Mutating an antibody Fv against coiled-coil domain-containing protein 94

The antibody covered a surface of loops on coiled-coil domain-containing protein 94 from flowering plants (Mesangiospermae), or possibly one domain of that protein. One loop offered exposed backbone and greasy methionine and isoleucine side chains, while a neighbouring stretch was polar and acidic.

Target sequence: MVRIMLPMSIRCNTCENCMCRGTKFNARKQEIPGETYMGIQIFRFYFKCNRCAAELTMRSDPQTADYIVGPEATRLNAEDEAAHEMIQPLQNLAL

Starting antibody: VH: QVQLVQSGAEVRKPGASVTVSCKTSGYTFTRFPIVWVRQAPGQGLEWMGVIFPGNNNTYFAQKFKGRVTLTRDTSTSTVFMELSSLRSDDTAIYYCARLYNERYSSDPDANRDFWGQGTLVTVSS VL: DIVMTQSPLSLPVTPGEAASISCRSSQSLLQSNGNNLLDWYLQKPGQSPQLLIYLASNRATGVPHRFSGSGSGTEFTLKISRVEAEDVGVYYCMQLSEPPTFGQGTKVEIK

Predicted starting complex, target first:
Amino acid sequence: MVRIMLPMSIRCNTCENCMCRGTKFNARKQEIPGETYMGIQIFRFYFKCNRCAAELTMRSDPQTADYIVGPEATRLNAEDEAAHEMIQPLQNLAL
Amino acid sequence: QVQLVQSGAEVRKPGASVTVSCKTSGYTFTRFPIVWVRQAPGQGLEWMGVIFPGNNNTYFAQKFKGRVTLTRDTSTSTVFMELSSLRSDDTAIYYCARLYNERYSSDPDANRDFWGQGTLVTVSS
Amino acid sequence: DIVMTQSPLSLPVTPGEAASISCRSSQSLLQSNGNNLLDWYLQKPGQSPQLLIYLASNRATGVPHRFSGSGSGTEFTLKISRVEAEDVGVYYCMQLSEPPTFGQGTKVEIK
């Protein structure tokens, strides 16, 4: 388990709870075997909605220097500046 | 109006280092990765490394690890490539290029690349 | 490293004819998000390379519709439906999964 901060705002698709950029979660970090971009390992993170406890996922995306939220949630403000000022591997978001 | 302008040709002796600059304009510098590719005379393209200017992460082809350094200066929107311990087979044209970024695909310029003009580096005794 | 193999290495064409270039990778380039990490480039004589097709099948902005890409996994094809004189140059495929590697290049010339 690692502690992470959300790099973007999201809405849970199960209960419609909104979780802001910077909200802290305990997450399970997983390497996706055999998936790299320019040699950079791609990771998936599993965490829970802080309202309904539905499982949420997020995949690192080195190609865009960003993160992709899984189908369990919807990214808010998809064009925000998170890619430029908070672009770090999710392992670097641990406190 | 996106533009990448590289520094001029360089001549070096074996064992020296060289730095090539790549000044970018016309787009948000931190949103797109910059790759470096070289081409020896009469040869194909060879990928060297990438820098992500937003977080300063860098990754390199195994052949160049330990000899190549990529840095950036966000205030001038410029990337620098330093190649050390030069050998004669490092003689090549060195290109910087801004990759596409599908995150910004509503902008037509995000769905293409842009290349610098190339910098000839000659390594000779 | 992933080895990229292009064929043919030399392709003389008559203007107006179709052309096809193959690229094979030593490992699958298909990822779990559905993307094939394979780009196509053209380097015209005396110029920097330029992107034609990204992620196997998407035409880059400004690239004429006569260029198309297809394929998945380990086998990819670039097609030019009607070759024009301005299409001469060297075509490269490049994989983006491991540290990128280019194919050897395919030189397209007007005969």

All structures and outcomes here were computed, with changes in binding taken from a model's assessment of each interface rather than from measurement. Antibody residues are marked HC (heavy chain) or LC (light chain) and numbered sequentially along each chain; residues without a chain label belong to the target.

At the start, LC CDR3 hydrogen-bonded along the target backbone from Thr36 to Gly39. Hydrophobic residues from both chains surrounded Met38, HC CDR2 rested on Ile40, and HC Arg103 formed salt bridges with Asp66 and Asp80. Each candidate was built on, and compared with, the best design so far, called the reference.

The first candidate, with HC glutamate 102 to serine and LC leucine 37 to serine, was expected to bind less avidly than the reference. HC Glu102 had made no steady contact, and LC Leu37 had only grazed Thr36 and Tyr37. The candidate had no reliable pose, and such sparse contacts did not explain the loss.

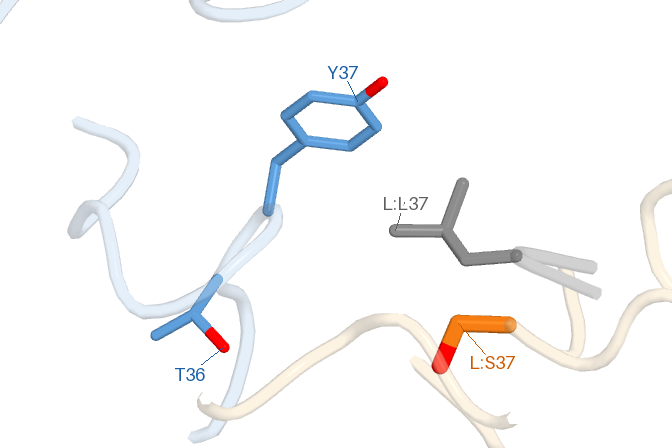
LC leucine 37 to serine beside Thr36 and Tyr37, with the old side chain gray, the new one orange and target residues blue. In every panel, a dashed line is a polar contact in that particular model; the text counts only contacts that most of the models share.

Introducing HC valine 50 to methionine, HC asparagine 101 to histidine, LC serine 97 to valine and LC proline 100 to aspartate decreased predicted affinity. HC Val50 and LC Pro100 had lain against Met38, HC Asn101 against Thr64, and the LC Ser97 hydroxyl had bonded to the Thr36 backbone. Valine lacks that hydroxyl and aspartate would put charge beside Met38, but without a dependable pose neither could be singled out.

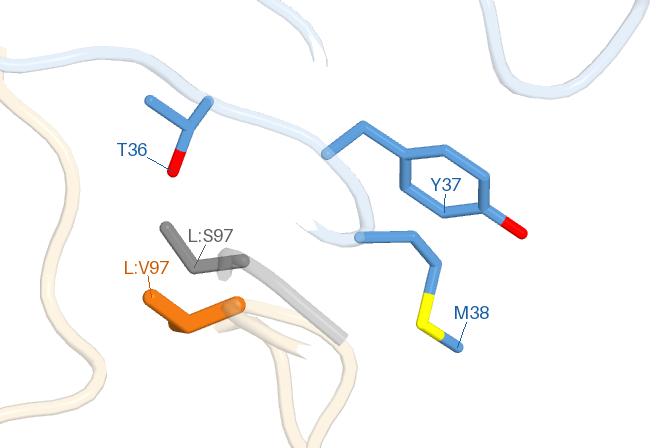
LC serine 97 to valine, with target Thr36, Tyr37 and Met38.

With LC proline 100 to lysine alone, computed affinity came out far behind the reference. The proline had packed against Met38, and the mutant could not be placed with confidence. A flexible, charged residue was probably a poor substitute for a ring that both stiffened CDR3 and offered a nonpolar surface.

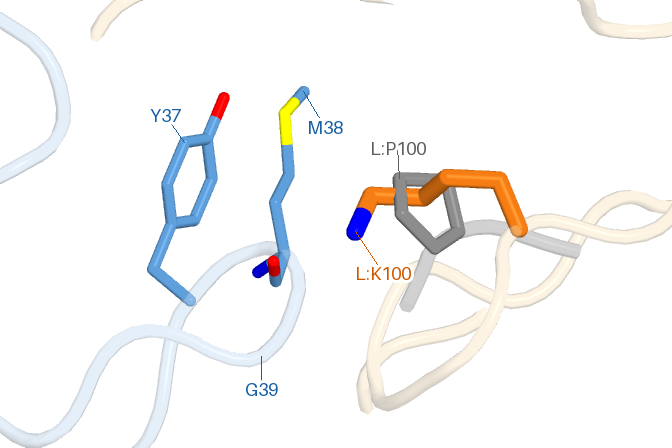
LC proline 100 to lysine, with target Tyr37, Met38 and Gly39.

The antibody with LC glutamate 98 to tyrosine was predicted to bind more avidly, and became the reference. Both residues only brushed Met38 and Gly39, so the clearer changes lay elsewhere. HC Phe52 and the HC Tyr100 backbone reached Gln63, and LC Leu96 settled against Met38, while HC Val35 and HC Leu99 loosened from it and HC Arg103 stopped packing on Thr64. Removing a negative charge near an acidic target may have helped the antibody reseat.

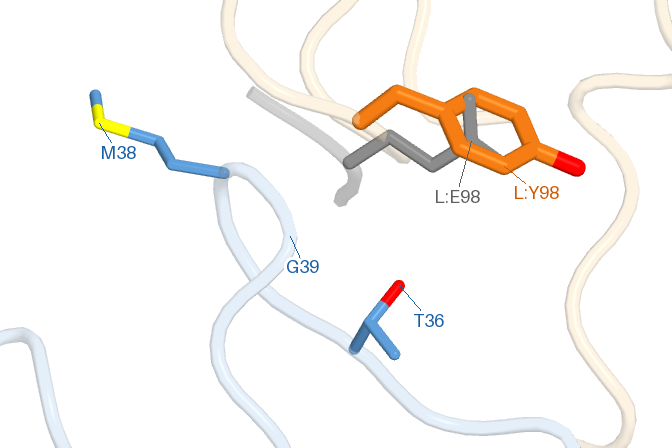
LC glutamate 98 to tyrosine, with target Thr36, Met38 and Gly39.

Introducing HC glycine 54 to leucine, HC tyrosine 59 to phenylalanine, HC arginine 103 to leucine and LC tyrosine 98 back to glutamate sharply decreased modelled affinity. HC Gly54 had skimmed Ala65 and His84, and HC Tyr59 had packed on Ile40. HC Arg103 had paired with Asp61 and Asp66 and hydrogen-bonded to Thr64, which leucine cannot do. No credible pose emerged, and losing these bonds and undoing the previous gain could both have contributed.

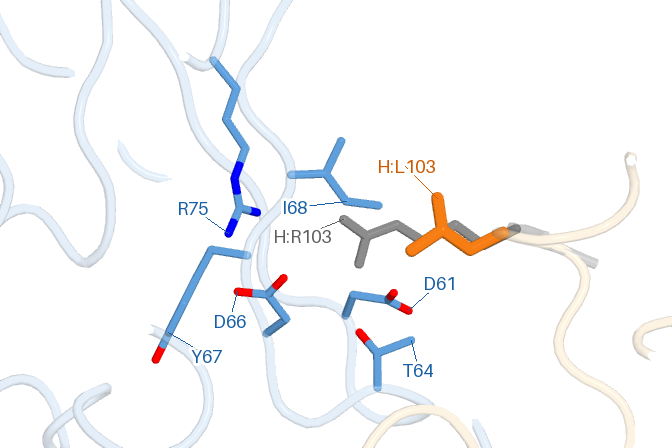
HC arginine 103 to leucine, overlaid on the earlier pose, with target Asp61, Thr64, Asp66, Ile68 and Arg75.

For HC asparagine 101 to tyrosine with HC glutamate 102 to aspartate, predicted affinity fell well behind the reference. In CDR3, HC Asn101 had packed against Gln63 and HC Glu102 had just reached it. The larger tyrosine may have crowded this polar spot, although the pose was too uncertain to tell.

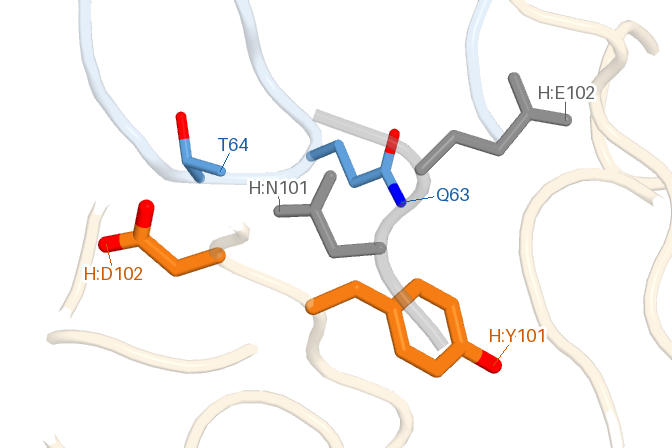
HC asparagine 101 to tyrosine and glutamate 102 to aspartate, with target Gln63 and Thr64.

A candidate combining HC phenylalanine 52 to methionine, HC asparagine 101 to threonine, LC glutamine 31 to threonine and LC proline 99 to isoleucine was expected to bind less avidly. HC Met52 kept Ile40 and Pro62 but lost the ring's contacts with Tyr37 and Gln63. LC Thr31 still touched Glu35 but made no bond to the Thr36 backbone, and LC position 99 stayed marginal. HC Thr101 bonded to Gln63 and packed on Thr64, apparently without making up the difference.

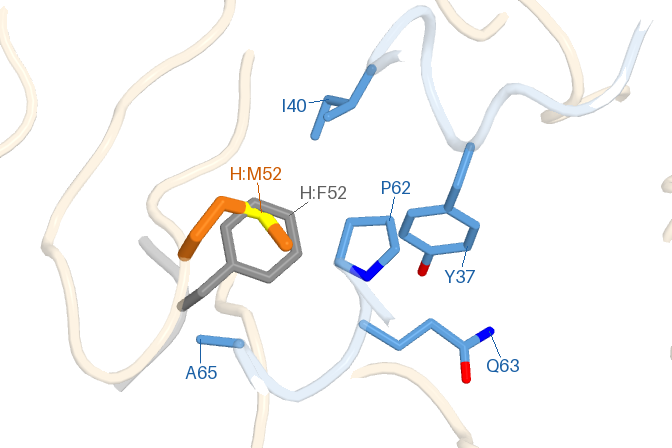
HC phenylalanine 52 to methionine, with target Tyr37, Ile40, Pro62, Gln63 and Ala65.

Introducing LC glutamine 31 to threonine by itself greatly decreased predicted affinity. This CDR1 glutamine had rested on Glu35 and hydrogen-bonded to the Thr36 backbone, and threonine was probably too short to do both. No trustworthy pose remained. The mutation had fared less badly in the preceding combination, a reminder that effects need not add up.

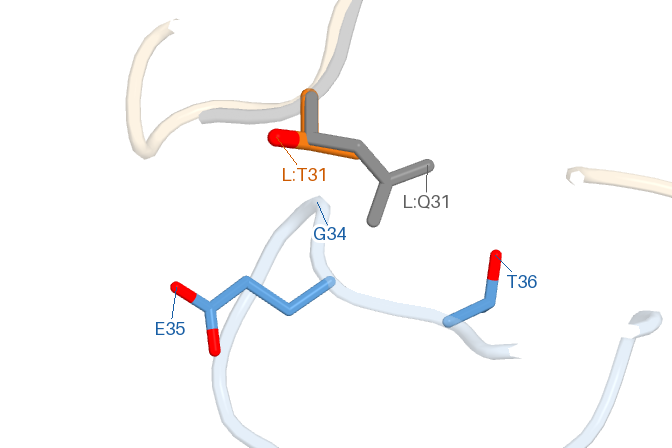
LC glutamine 31 to threonine, overlaid on the earlier pose, with target Gly34, Glu35 and Thr36.

The computed affinity of the variant with LC glutamine 31 to serine and LC proline 100 to tryptophan came out far behind. Serine shortened the side chain that had reached Thr36, and tryptophan put a bulky ring where proline had met Met38. The model found no convincing pose, and either mutation could have been responsible.

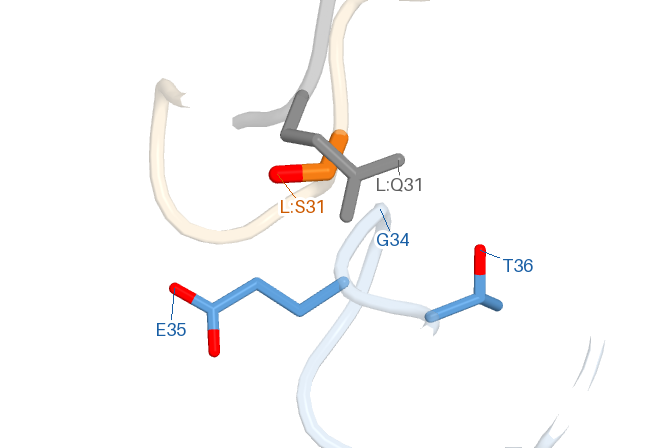
LC glutamine 31 to serine, overlaid on the earlier pose, with target Gly34, Glu35 and Thr36.

With HC asparagine 55 to methionine and HC leucine 99 to tryptophan, the antibody was predicted to bind less avidly. HC Trp99 packed on Met38, which the leucine had only grazed, but HC Met55 gave up the asparagine's contact with Ala65 and merely brushed Met86 and Gln88. The pose shifted, separating HC Phe52 from Pro62 and Gln63 and breaking the HC Tyr100 bond to Gln63. Added bulk seemed to gain one contact at the expense of others.

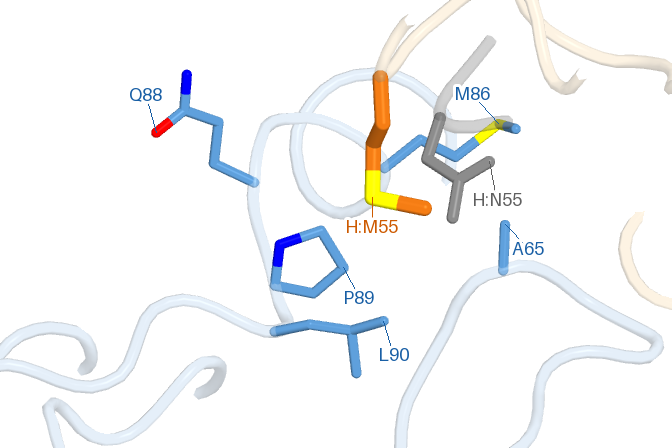
HC asparagine 55 to methionine, with target Ala65, Met86, Gln88, Pro89 and Leu90.

Introducing HC phenylalanine 52 to tyrosine, HC tyrosine 100 to arginine, HC glutamate 102 to aspartate and LC proline 99 to leucine increased predicted affinity, and all were carried forward. HC Tyr52 kept Ile40 and Pro62, exchanged Tyr37 and Gln63 for Ala65, and used its hydroxyl to bond to the Pro62 backbone. HC Arg100 lost the backbone bond to Gln63, but HC Asp102 now held that residue through both backbone and side chain. LC Leu99 remained peripheral. The new hydrogen bonds were a plausible source of the gain, though no mutation was isolated and HC Asp102 had earlier been part of a losing pair.

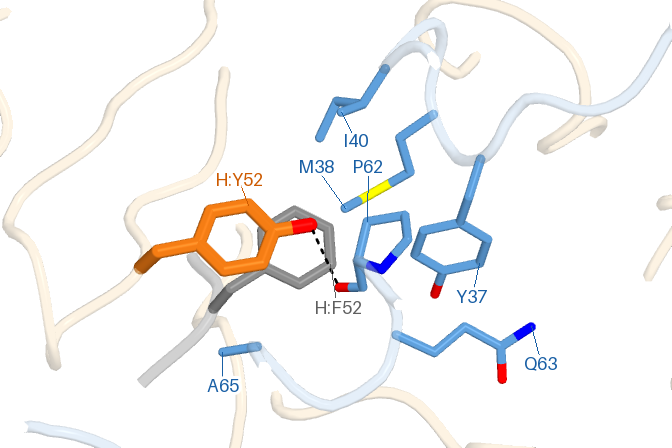
HC phenylalanine 52 to tyrosine, with target Tyr37, Met38, Ile40, Pro62, Gln63 and Ala65.

For HC threonine 28 to isoleucine with HC valine 50 to phenylalanine, modelled affinity came out ahead, making this the new reference. HC position 28 went from no steady contact to a faint one with Ala82. HC Phe50 spanned Met38 and Ile40, where valine had reached only Met38. HC Tyr52 also gained Leu90, while LC Asn33 lost a bond to Glu35. Fuller hydrophobic coverage was the likeliest explanation, but the two mutations were not tested apart.

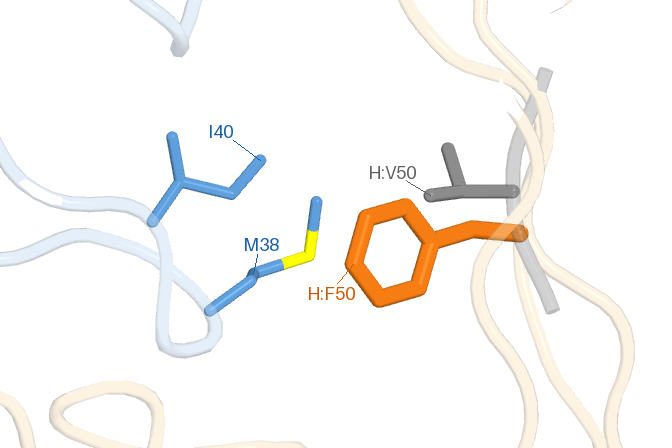
HC valine 50 to phenylalanine, with target Met38 and Ile40.

The antibody with HC arginine 31 to lysine and HC tyrosine 52 to asparagine was expected to bind far less avidly. HC Lys31 lost the arginine's hydrogen bond to His84 and scarcely reached Thr64. HC Asn52 kept only Ala65, giving up Ile40, Pro62 and Leu90, and the HC Asp102 side chain lost its bond to Gln63. A small amide probably could not replace a ring that had bridged separate target loops.

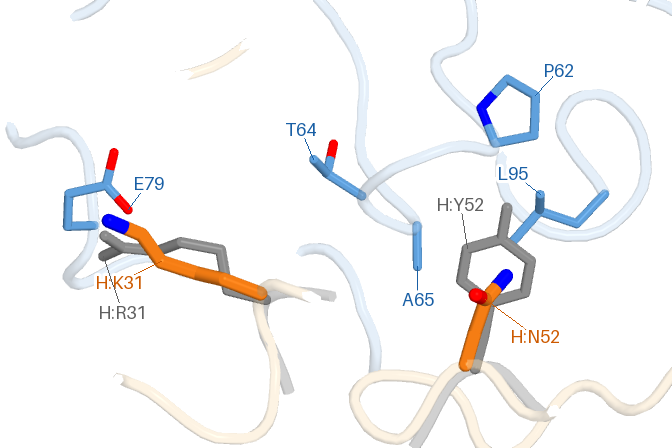
HC arginine 31 to lysine and tyrosine 52 to asparagine, with the old antibody overlaid on the new pose and target Pro62, Thr64, Ala65, Glu79 and Leu95.

Introducing LC serine 32 to asparagine left predicted affinity about unchanged, and the serine was kept. Both residues hydrogen-bonded to the backbone of Pro33 and Gly34 and packed on Gly34, although HC Tyr52 slipped off Leu90. Either small polar side chain seemed adequate here.

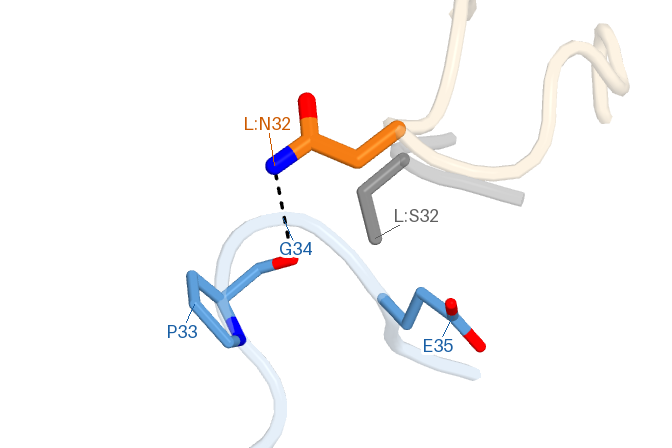
LC serine 32 to asparagine, with target Pro33, Gly34 and Glu35.

With HC glycine 54 to glutamate and HC arginine 103 to phenylalanine, computed affinity came out behind. HC Glu54 found no steady partner where glycine had grazed Gln88. HC Phe103 preserved packing on Thr64, Asp66 and Ile68 and removed a positive charge near Arg75, but forfeited the Asp66 salt bridge and Thr64 hydrogen bond. Packing alone appeared insufficient, though the glutamate may have shared the blame.

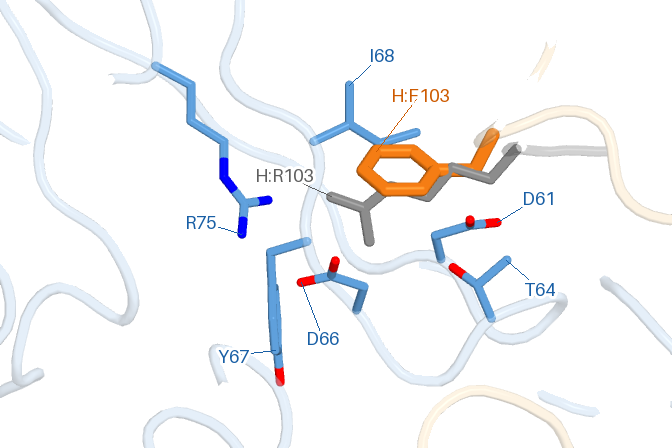
HC arginine 103 to phenylalanine, with target Asp61, Thr64, Asp66, Ile68 and Arg75.

The antibody with HC proline 33 to leucine was predicted to bind less avidly than the reference. The leucine kept the proline's contact with Met38 and added Gln63, and LC Asn33 regained its bond to Glu35. However, HC Phe32 left Thr64 and HC Tyr52 left Leu90, suggesting that the compact proline had helped position its neighbours.

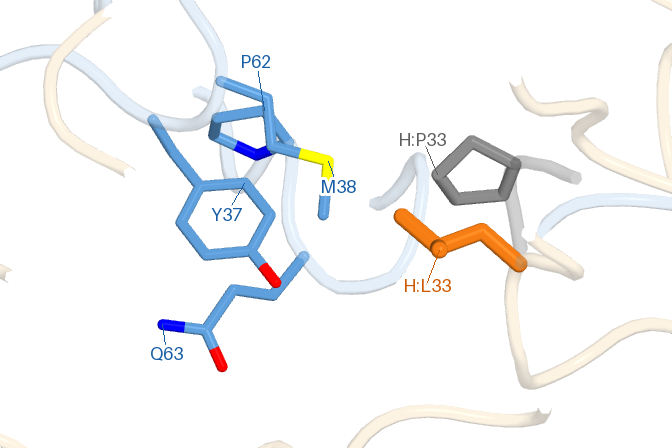
HC proline 33 to leucine, with target Tyr37, Met38, Pro62 and Gln63.

The best design overall therefore carried HC Ile28, Phe50, Tyr52, Arg100 and Asp102, with LC Tyr98 and Leu99. It was predicted to bind far better than the starting antibody, and its modelled interface was of moderate confidence.

Final antibody: VH: QVQLVQSGAEVRKPGASVTVSCKTSGYIFTRFPIVWVRQAPGQGLEWMGFIYPGNNNTYFAQKFKGRVTLTRDTSTSTVFMELSSLRSDDTAIYYCARLRNDRYSSDPDANRDFWGQGTLVTVSS VL: DIVMTQSPLSLPVTPGEAASISCRSSQSLLQSNGNNLLDWYLQKPGQSPQLLIYLASNRATGVPHRFSGSGSGTEFTLKISRVEAEDVGVYYCMQLSYLPTFGQGTKVEIK

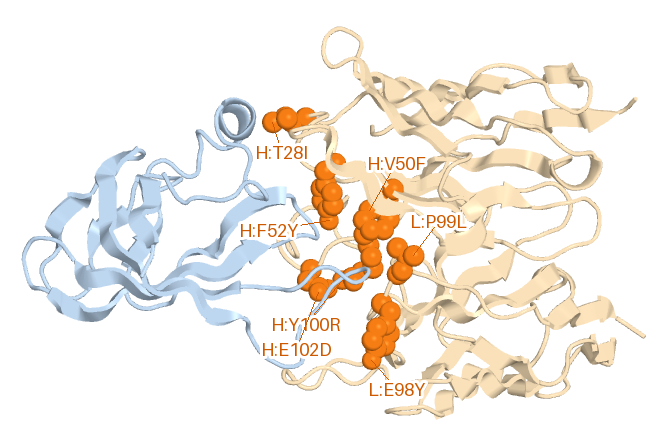
The final complex, with the target pale blue, the antibody pale orange and side chains that differ from the start as orange spheres.

The predictions favored a binder that enclosed Met38 and Ile40 with nonpolar surfaces: aromatic rings at HC 50, 52 and 59, leucine at LC 96, and prolines at HC 33 and LC 100. Along the backbone from Pro33 to Gly39, they favored a long glutamine at LC 31, a small polar residue at LC 32, serine at LC 97, and tyrosine over glutamate at LC 98. From Pro62 to Asp66, the best model used hydrogen bonds and charge from HC Tyr52, Asp102 and Arg103, although these preferences rested on combined mutations. The clearest things to avoid were shortening LC Gln31, putting lysine at LC 100 and putting leucine at HC 33. Candidates that removed the ring at HC 52 or the charge at HC 103 also fared worse in every prediction.